Side-chain replacements in a nanobody against a VRR-NUC domain protein

The target is a VRR-NUC domain-containing protein, or possibly one domain of it. The site combines a β-strand, its neighbouring loops and a helical face of mixed charged and nonpolar residues.

Target sequence: MRTEKDIENYLKKKTKGLCLKFTSPGTIGVPDRIVVMNTGTFFVEVKAPGKKPRPSQVAMHKKIKEAGQHVWVVDSYESVDMALKEMENWV

Starting nanobody (VHH): QLQLVESGGGLVQAGGSLRLSCTASGSAYRMGWFRQGPGKEREFVAYIRRDGGSRYYADSVKGRFTISRDNAKNTLYLQMNSLKSEDTAVYYCAASPDYRYLQIVWGKGTRVTVSS

A model of the two together, with the target as the first chain:
Amino acid sequence: MRTEKDIENYLKKKTKGLCLKFTSPGTIGVPDRIVVMNTGTFFVEVKAPGKKPRPSQVAMHKKIKEAGQHVWVVDSYESVDMALKEMENWV
Amino acid sequence: QLQLVESGGGLVQAGGSLRLSCTASGSAYRMGWFRQGPGKEREFVAYIRRDGGSRYYADSVKGRFTISRDNAKNTLYLQMNSLKSEDTAVYYCAASPDYRYLQIVWGKGTRVTVSS
Repeated sequence: MRTEKDIENYLKKKTKGLCLKFTSPGTIGVPDRIVVMNTGTFFVEVKAPGKKPRPSQVAMHKKIKEAGQHVWVVDSYESVDMALKEMENWV
Repeated sequence: QLQLVESGGGLVQAGGSLRLSCTASGSAYRMGWFRQGPGKEREFVAYIRRDGGSRYYADSVKGRFTISRDNAKNTLYLQMNSLKSEDTAVYYCAASPDYRYLQIVWGKGTRVTVSS
């Protein structure tokens, strides 16, 4: 069974750009990763297979969306592939 | 519980065409196809968004495969032309119901065999 760490490592490997750890001291629920590529900068939350974001993460994702940005939630190699393909073609 | 049922797989000669279908029990924001060839990892083929967004294709199928969907019928299609032996695989319908959460629901798969 693939773990959250396996999925995070896959995201890092397949990103065509930078896949940086994101932290915000004093702020709970921020996404795990910032992906930086030639089409933009994107937030990604990585979960173990079948796991959903915690309530604090959901609340933060809503705030990020209200500020005009999207948070991608991935829990498999295939969902990482779909997310990255969408980011690579982002307009 | 979203459920996906694929159909349209079969045996086809190289250079031939085949059309796959996938009917979903409800609507999904993203629908697409992955495939798994013998002894290989499952790989992305194509997907399409509900909201009139873009269609996305793997480089290996661009120009030969066309993805489309009928939102009224919750049905996804894959038109496969100019088939090659390397297209031989089990093709899985995949759906990501939620706009934000890319958790994938999988169909059982339909086998496509391309003979020379």

Numbering is sequential along each chain and follows no antibody scheme. Nothing here is measured: structures and binding effects are both computational predictions.

In the starting model, binder residues 100 and 102 form backbone hydrogen bonds with V73 in the target strand. The binder's F34, F44, Y47, Y56 and W106 lie along the target helix running from E78 to N89, and salt bridges reach target R2, E78 and E86.

1. The R49G, L102F mutant is predicted to bind more weakly than the starting design, which remains the running best. Glycine gives up a salt bridge to target E86, while phenylalanine keeps the leucine's contacts and adds target M82 and E86. The lost charge or the bulkier ring could be responsible.

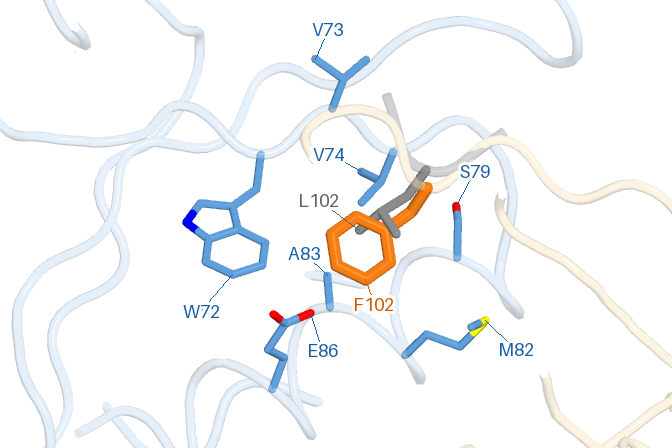
L102F near target W72, M82 and E86, with the old side chain gray, the new one orange and target residues blue. Here and below, any dashes link polar atoms that lie close in one sampled model; the description keeps to bonds found in a majority of the models.

2. Y56R with L102I is predicted to be damaging. Beforehand, the tyrosine lies against target K85, E86 and N89, and the leucine against target W72, S79 and A83. The mutant cannot be placed reliably on the target, so contacts offer no explanation.

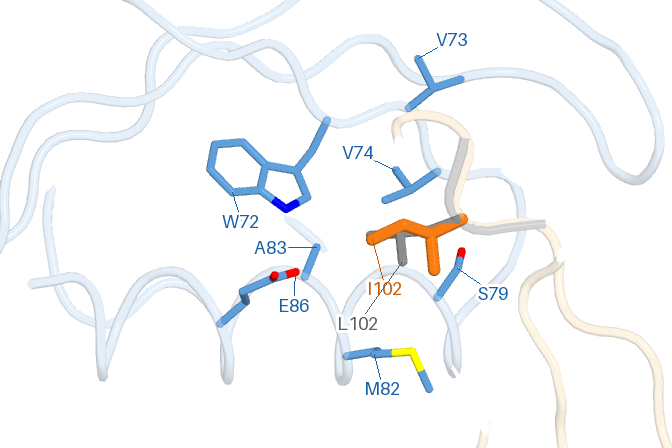
L102I with target W72, S79 and A83.

3. Y47F is predicted to bind far more tightly and becomes the running best. The ring still rests on target M82, K85 and E86 but loses its hydrogen bond to the M82 backbone, and binder L102 now reaches that methionine. Perhaps the hydroxyl costs more to bury than its bond repays.

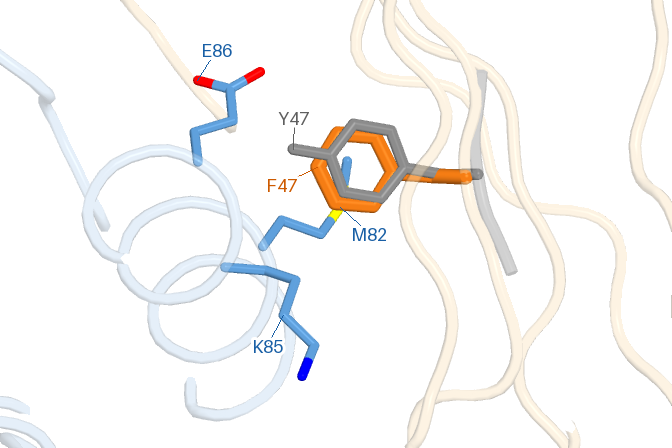
Y47F beside target M82, K85 and E86.

4. R100Y is predicted to be advantageous and is carried forward. The backbone pairing with target V73 persists, while the new side chain lies against target H61, V71 and V73 and hydrogen-bonds to the histidine. Tyrosine plausibly suits this patch by offering a ring to the valines and a polar tip to the histidine.

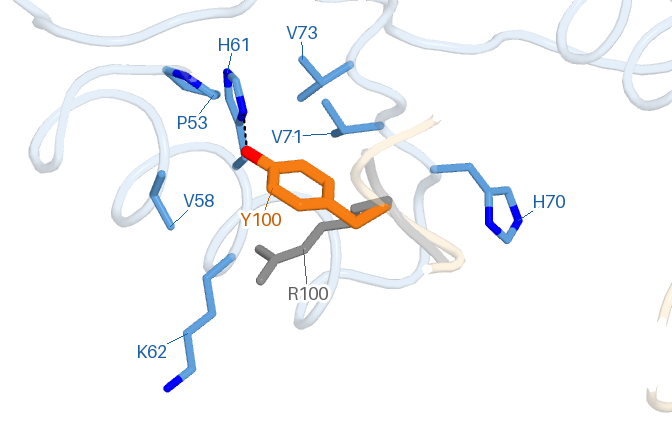
R100Y with target H61, V71 and V73.

5. R49K is predicted to be tolerated, without a gain, and is not kept. Arginine only grazes target E86 and W90 in the running best, and lysine settles against E86. Exchanging two positive side chains at so loose a contact seems to matter little.

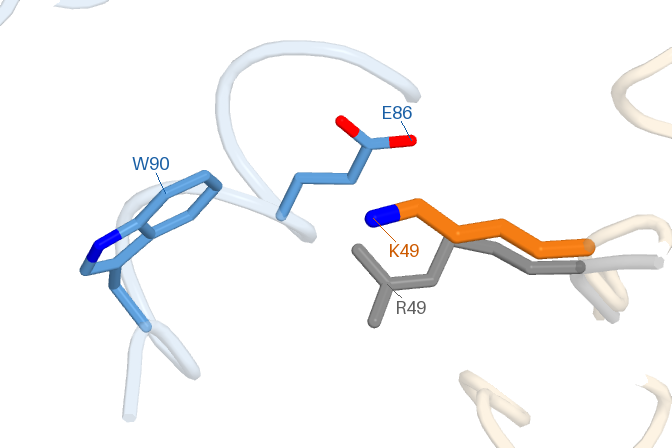
R49K near target E86 and W90.

6. The Y101H, L102R mutant is predicted to bind far more weakly. Histidine retains target P53 but loses K52 and V73. Arginine gains a salt bridge to target E86, yet gives up packing against W72 and V74 and the backbone bond to V73. Disrupted strand pairing is a likely cause, although the two replacements cannot be separated.

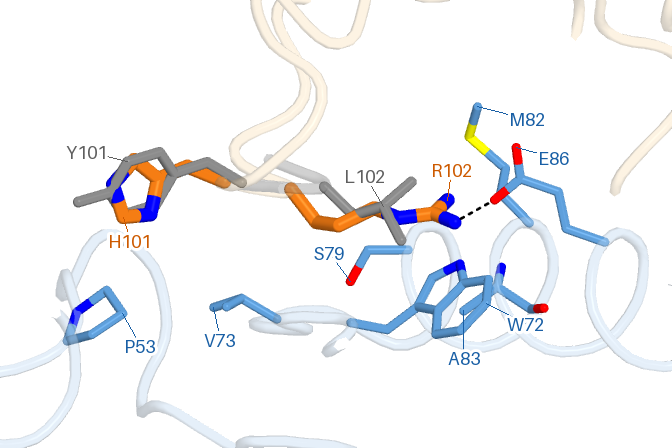
Y101H and L102R with target P53, W72, V73 and E86.

7. Together, R30Y and Y56E are predicted to be damaging. At binder position 30, a salt bridge to target E86 becomes a hydrogen bond. At 56, glutamate hydrogen-bonds to target N89 but brings a negative charge close to E86. Both changes probably make the binder a poorer electrostatic match for this acidic residue.

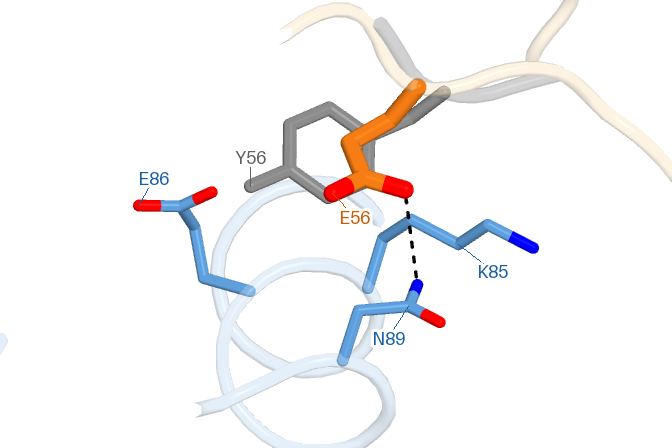
Y56E beside target K85, E86 and N89.

8. Q103R leaves predicted binding about the same, so glutamine stays. Its hydrogen bond to target D75 gives way to a glancing contact from arginine, despite the opposite charges. New contacts elsewhere, including a hydrogen bond from binder Y101 to the target K51 backbone, may compensate.

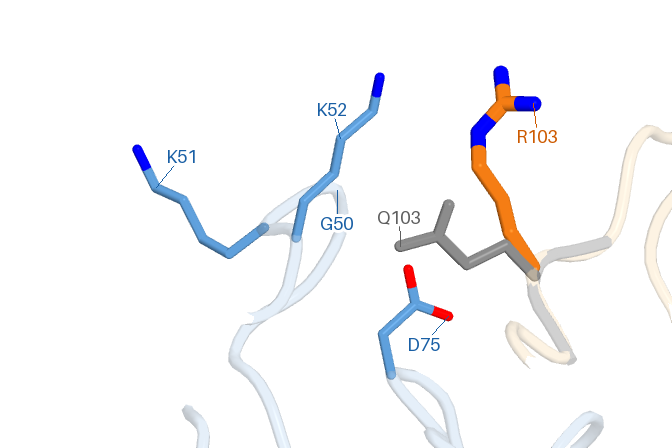
Q103R with target K51 and D75.

9. Y29H is predicted to be neutral and is not adopted. Neither side chain holds a steady contact with the target, which fits the lack of effect.

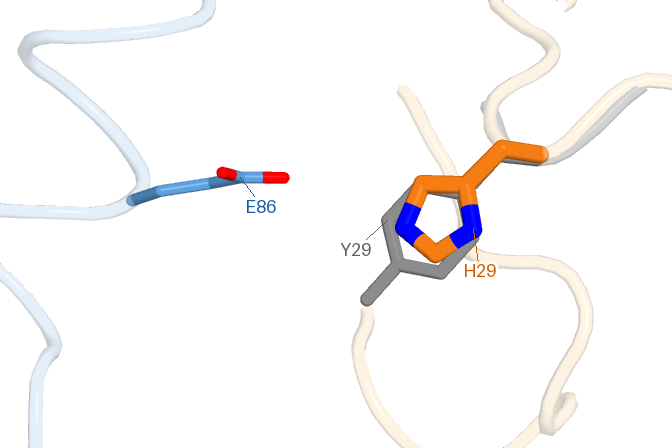
Y29H shown with target E86.

10. I104N is predicted to be severely damaging. Isoleucine sits against target E78, S79 and M82, whereas asparagine only brushes E78 and M82. A small polar amide is presumably a poor cover for the methionine and the aliphatic stem of the glutamate.

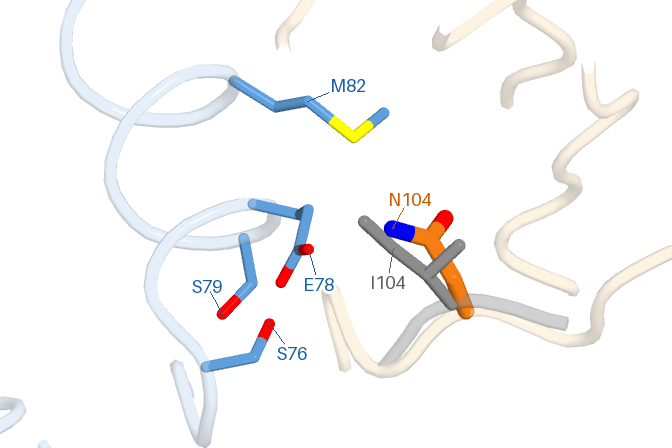
I104N with target E78, S79 and M82.

11. The Q103H, I104L mutant is predicted to bind more tightly and takes over as the running best. Histidine keeps the hydrogen bond to target D75 and adds packing against it, while leucine covers the same target residues as isoleucine. Binder Y100 also gains target P53. The fuller contact with the aspartate may help, but neither replacement is tested alone.

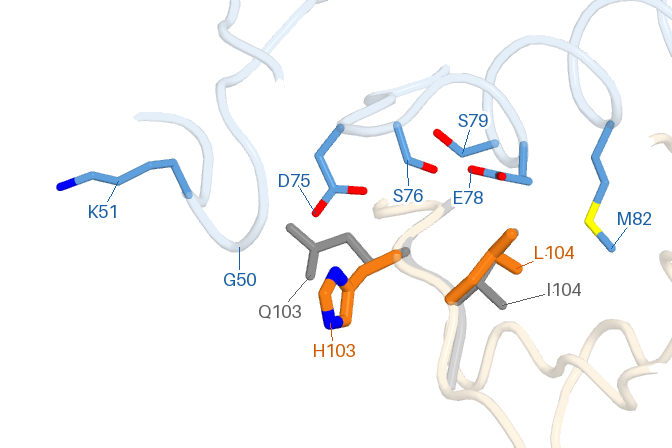
Q103H and I104L with target D75, E78, S79 and M82.

12. Y101F is predicted to be tolerated but no better, and tyrosine is retained. Hydrogen bonds to target D75 and the backbone of G50 and K51 disappear, while the ring still lies on K52, P53 and V73. Those bonds apparently bring little net benefit.

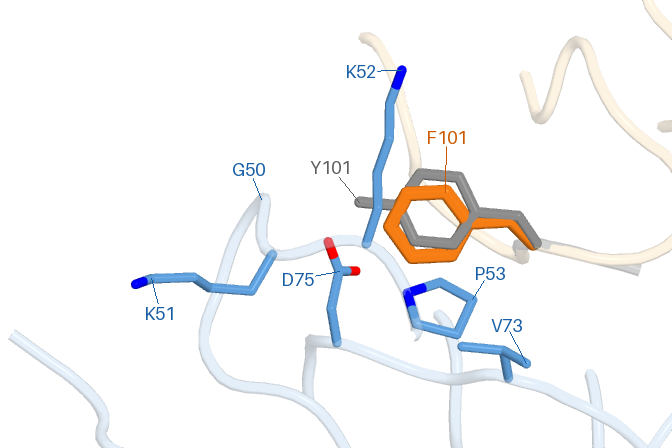
Y101F near target K51, K52, P53 and D75.

13. L102I with L104I is predicted to be advantageous, giving a new running best with the original isoleucine back at 104. Binder I102 preserves the backbone bond to target V73 and adds W72 to its packing on S79, M82 and A83. Position 104 keeps its partners. A β-branched residue may suit the strand pairing, though the credit belongs to the pair. The loss in mutant 2, which also carries L102I, may therefore reflect Y56R or the different background.

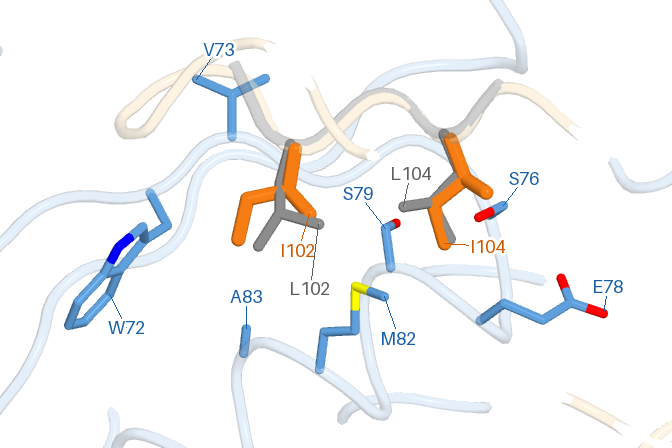
L102I and L104I with target W72, V73, S79 and M82.

14. Y99I is predicted to bind about as tightly as the running best and is set aside. Tyrosine leans on target W72, whereas isoleucine finds no lasting partner, so this contact looks dispensable.

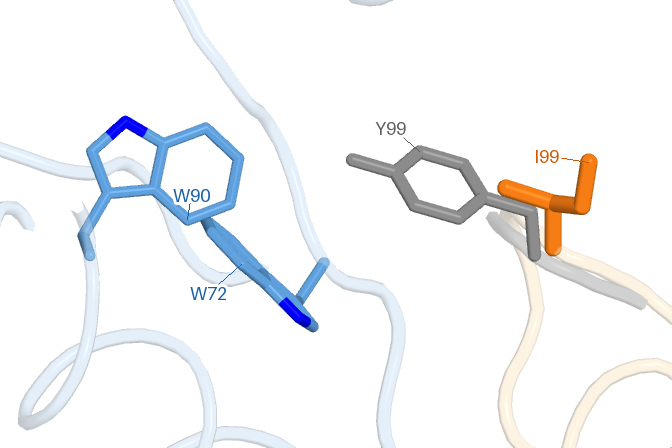
Y99I shown with target W72 and W90.

15. R49K, now in the newer background, is again predicted to be neutral, and arginine stays. Lysine turns a marginal contact with target E86 into packing and a salt bridge, while binder Y99 loses target W72. The contacts do not make clear why the added bridge brings no gain.

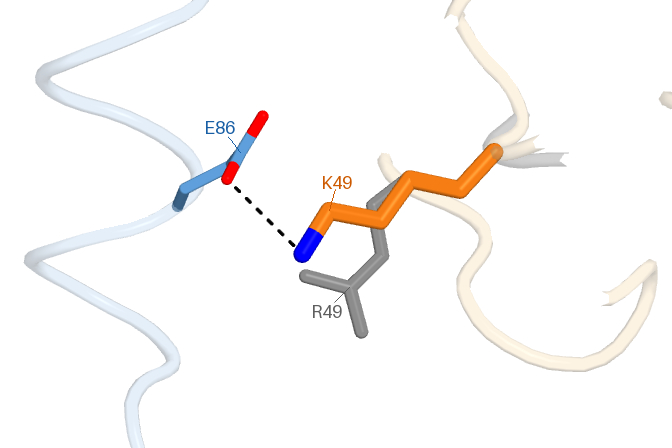
R49K beside target E86.

16. Y101Q is predicted to be tolerated and leaves the running best unchanged. Glutamine touches target P53 and V73, without the tyrosine's hydrogen bonds to target K51 and D75. Even the aromatic ring seems optional here.

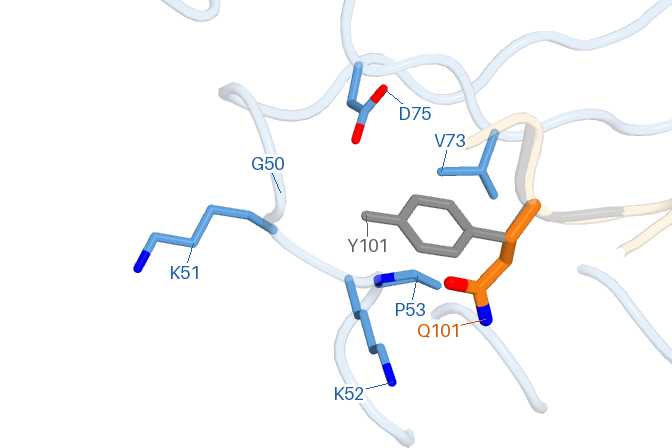
Y101Q with target K51, P53, V73 and D75.

17. R30Q is predicted to bind more weakly and is dropped. The salt bridge to target E86 becomes a hydrogen bond, with added packing on target M82. Binder R49 picks up a bridge to the same glutamate but, as in mutant 7, this does not appear to make up for a positive charge at binder position 30.

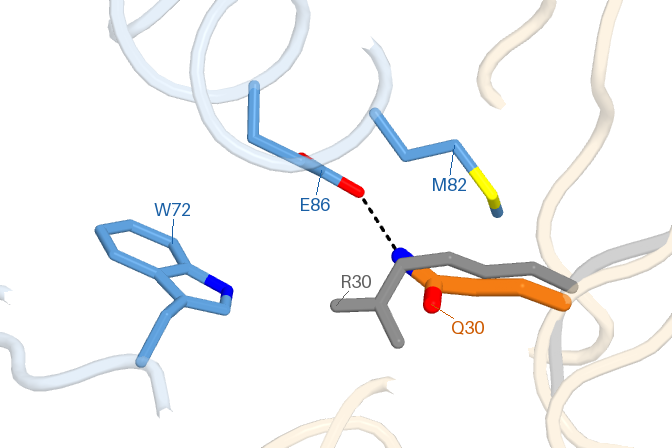
R30Q near target M82 and E86.

The best design overall is mutant 13, which differs from the start by Y47F, R100Y, L102I and Q103H. It is predicted to bind far more tightly than the starting nanobody, and its interface is modelled with confidence.

Final sequence: QLQLVESGGGLVQAGGSLRLSCTASGSAYRMGWFRQGPGKEREFVAFIRRDGGSRYYADSVKGRFTISRDNAKNTLYLQMNSLKSEDTAVYYCAASPDYYYIHIVWGKGTRVTVSS

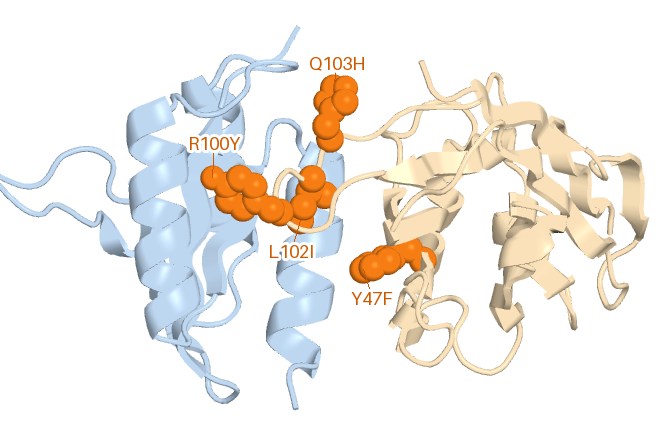
The final complex, with the target pale blue, the binder pale orange and side chains that differ from the start as orange spheres.

Against this target, the predictions favor a binder that pairs its backbone with target V73 through positions 100 and 102 and covers the helix around target M82 with nonpolar side chains. On the binder, that means phenylalanine at 47, tyrosine at 100 facing target H61 and V71, and isoleucine or leucine at 102 and 104. The best combination has isoleucine at both, with histidine at 103 meeting target D75. It also keeps arginine at 30 to pair with target E86, and tyrosine at 56 along the helix. Binder positions 29, 99 and 101 accept the single replacements tried, and 49 accepts either arginine or lysine.

The predictions argue against a polar residue such as asparagine at binder position 104 and against removing the charge at 30. Less certainly, because the evidence comes from double mutants, they also disfavor arginine or phenylalanine at 102, glycine at 49 and a charged residue at 56.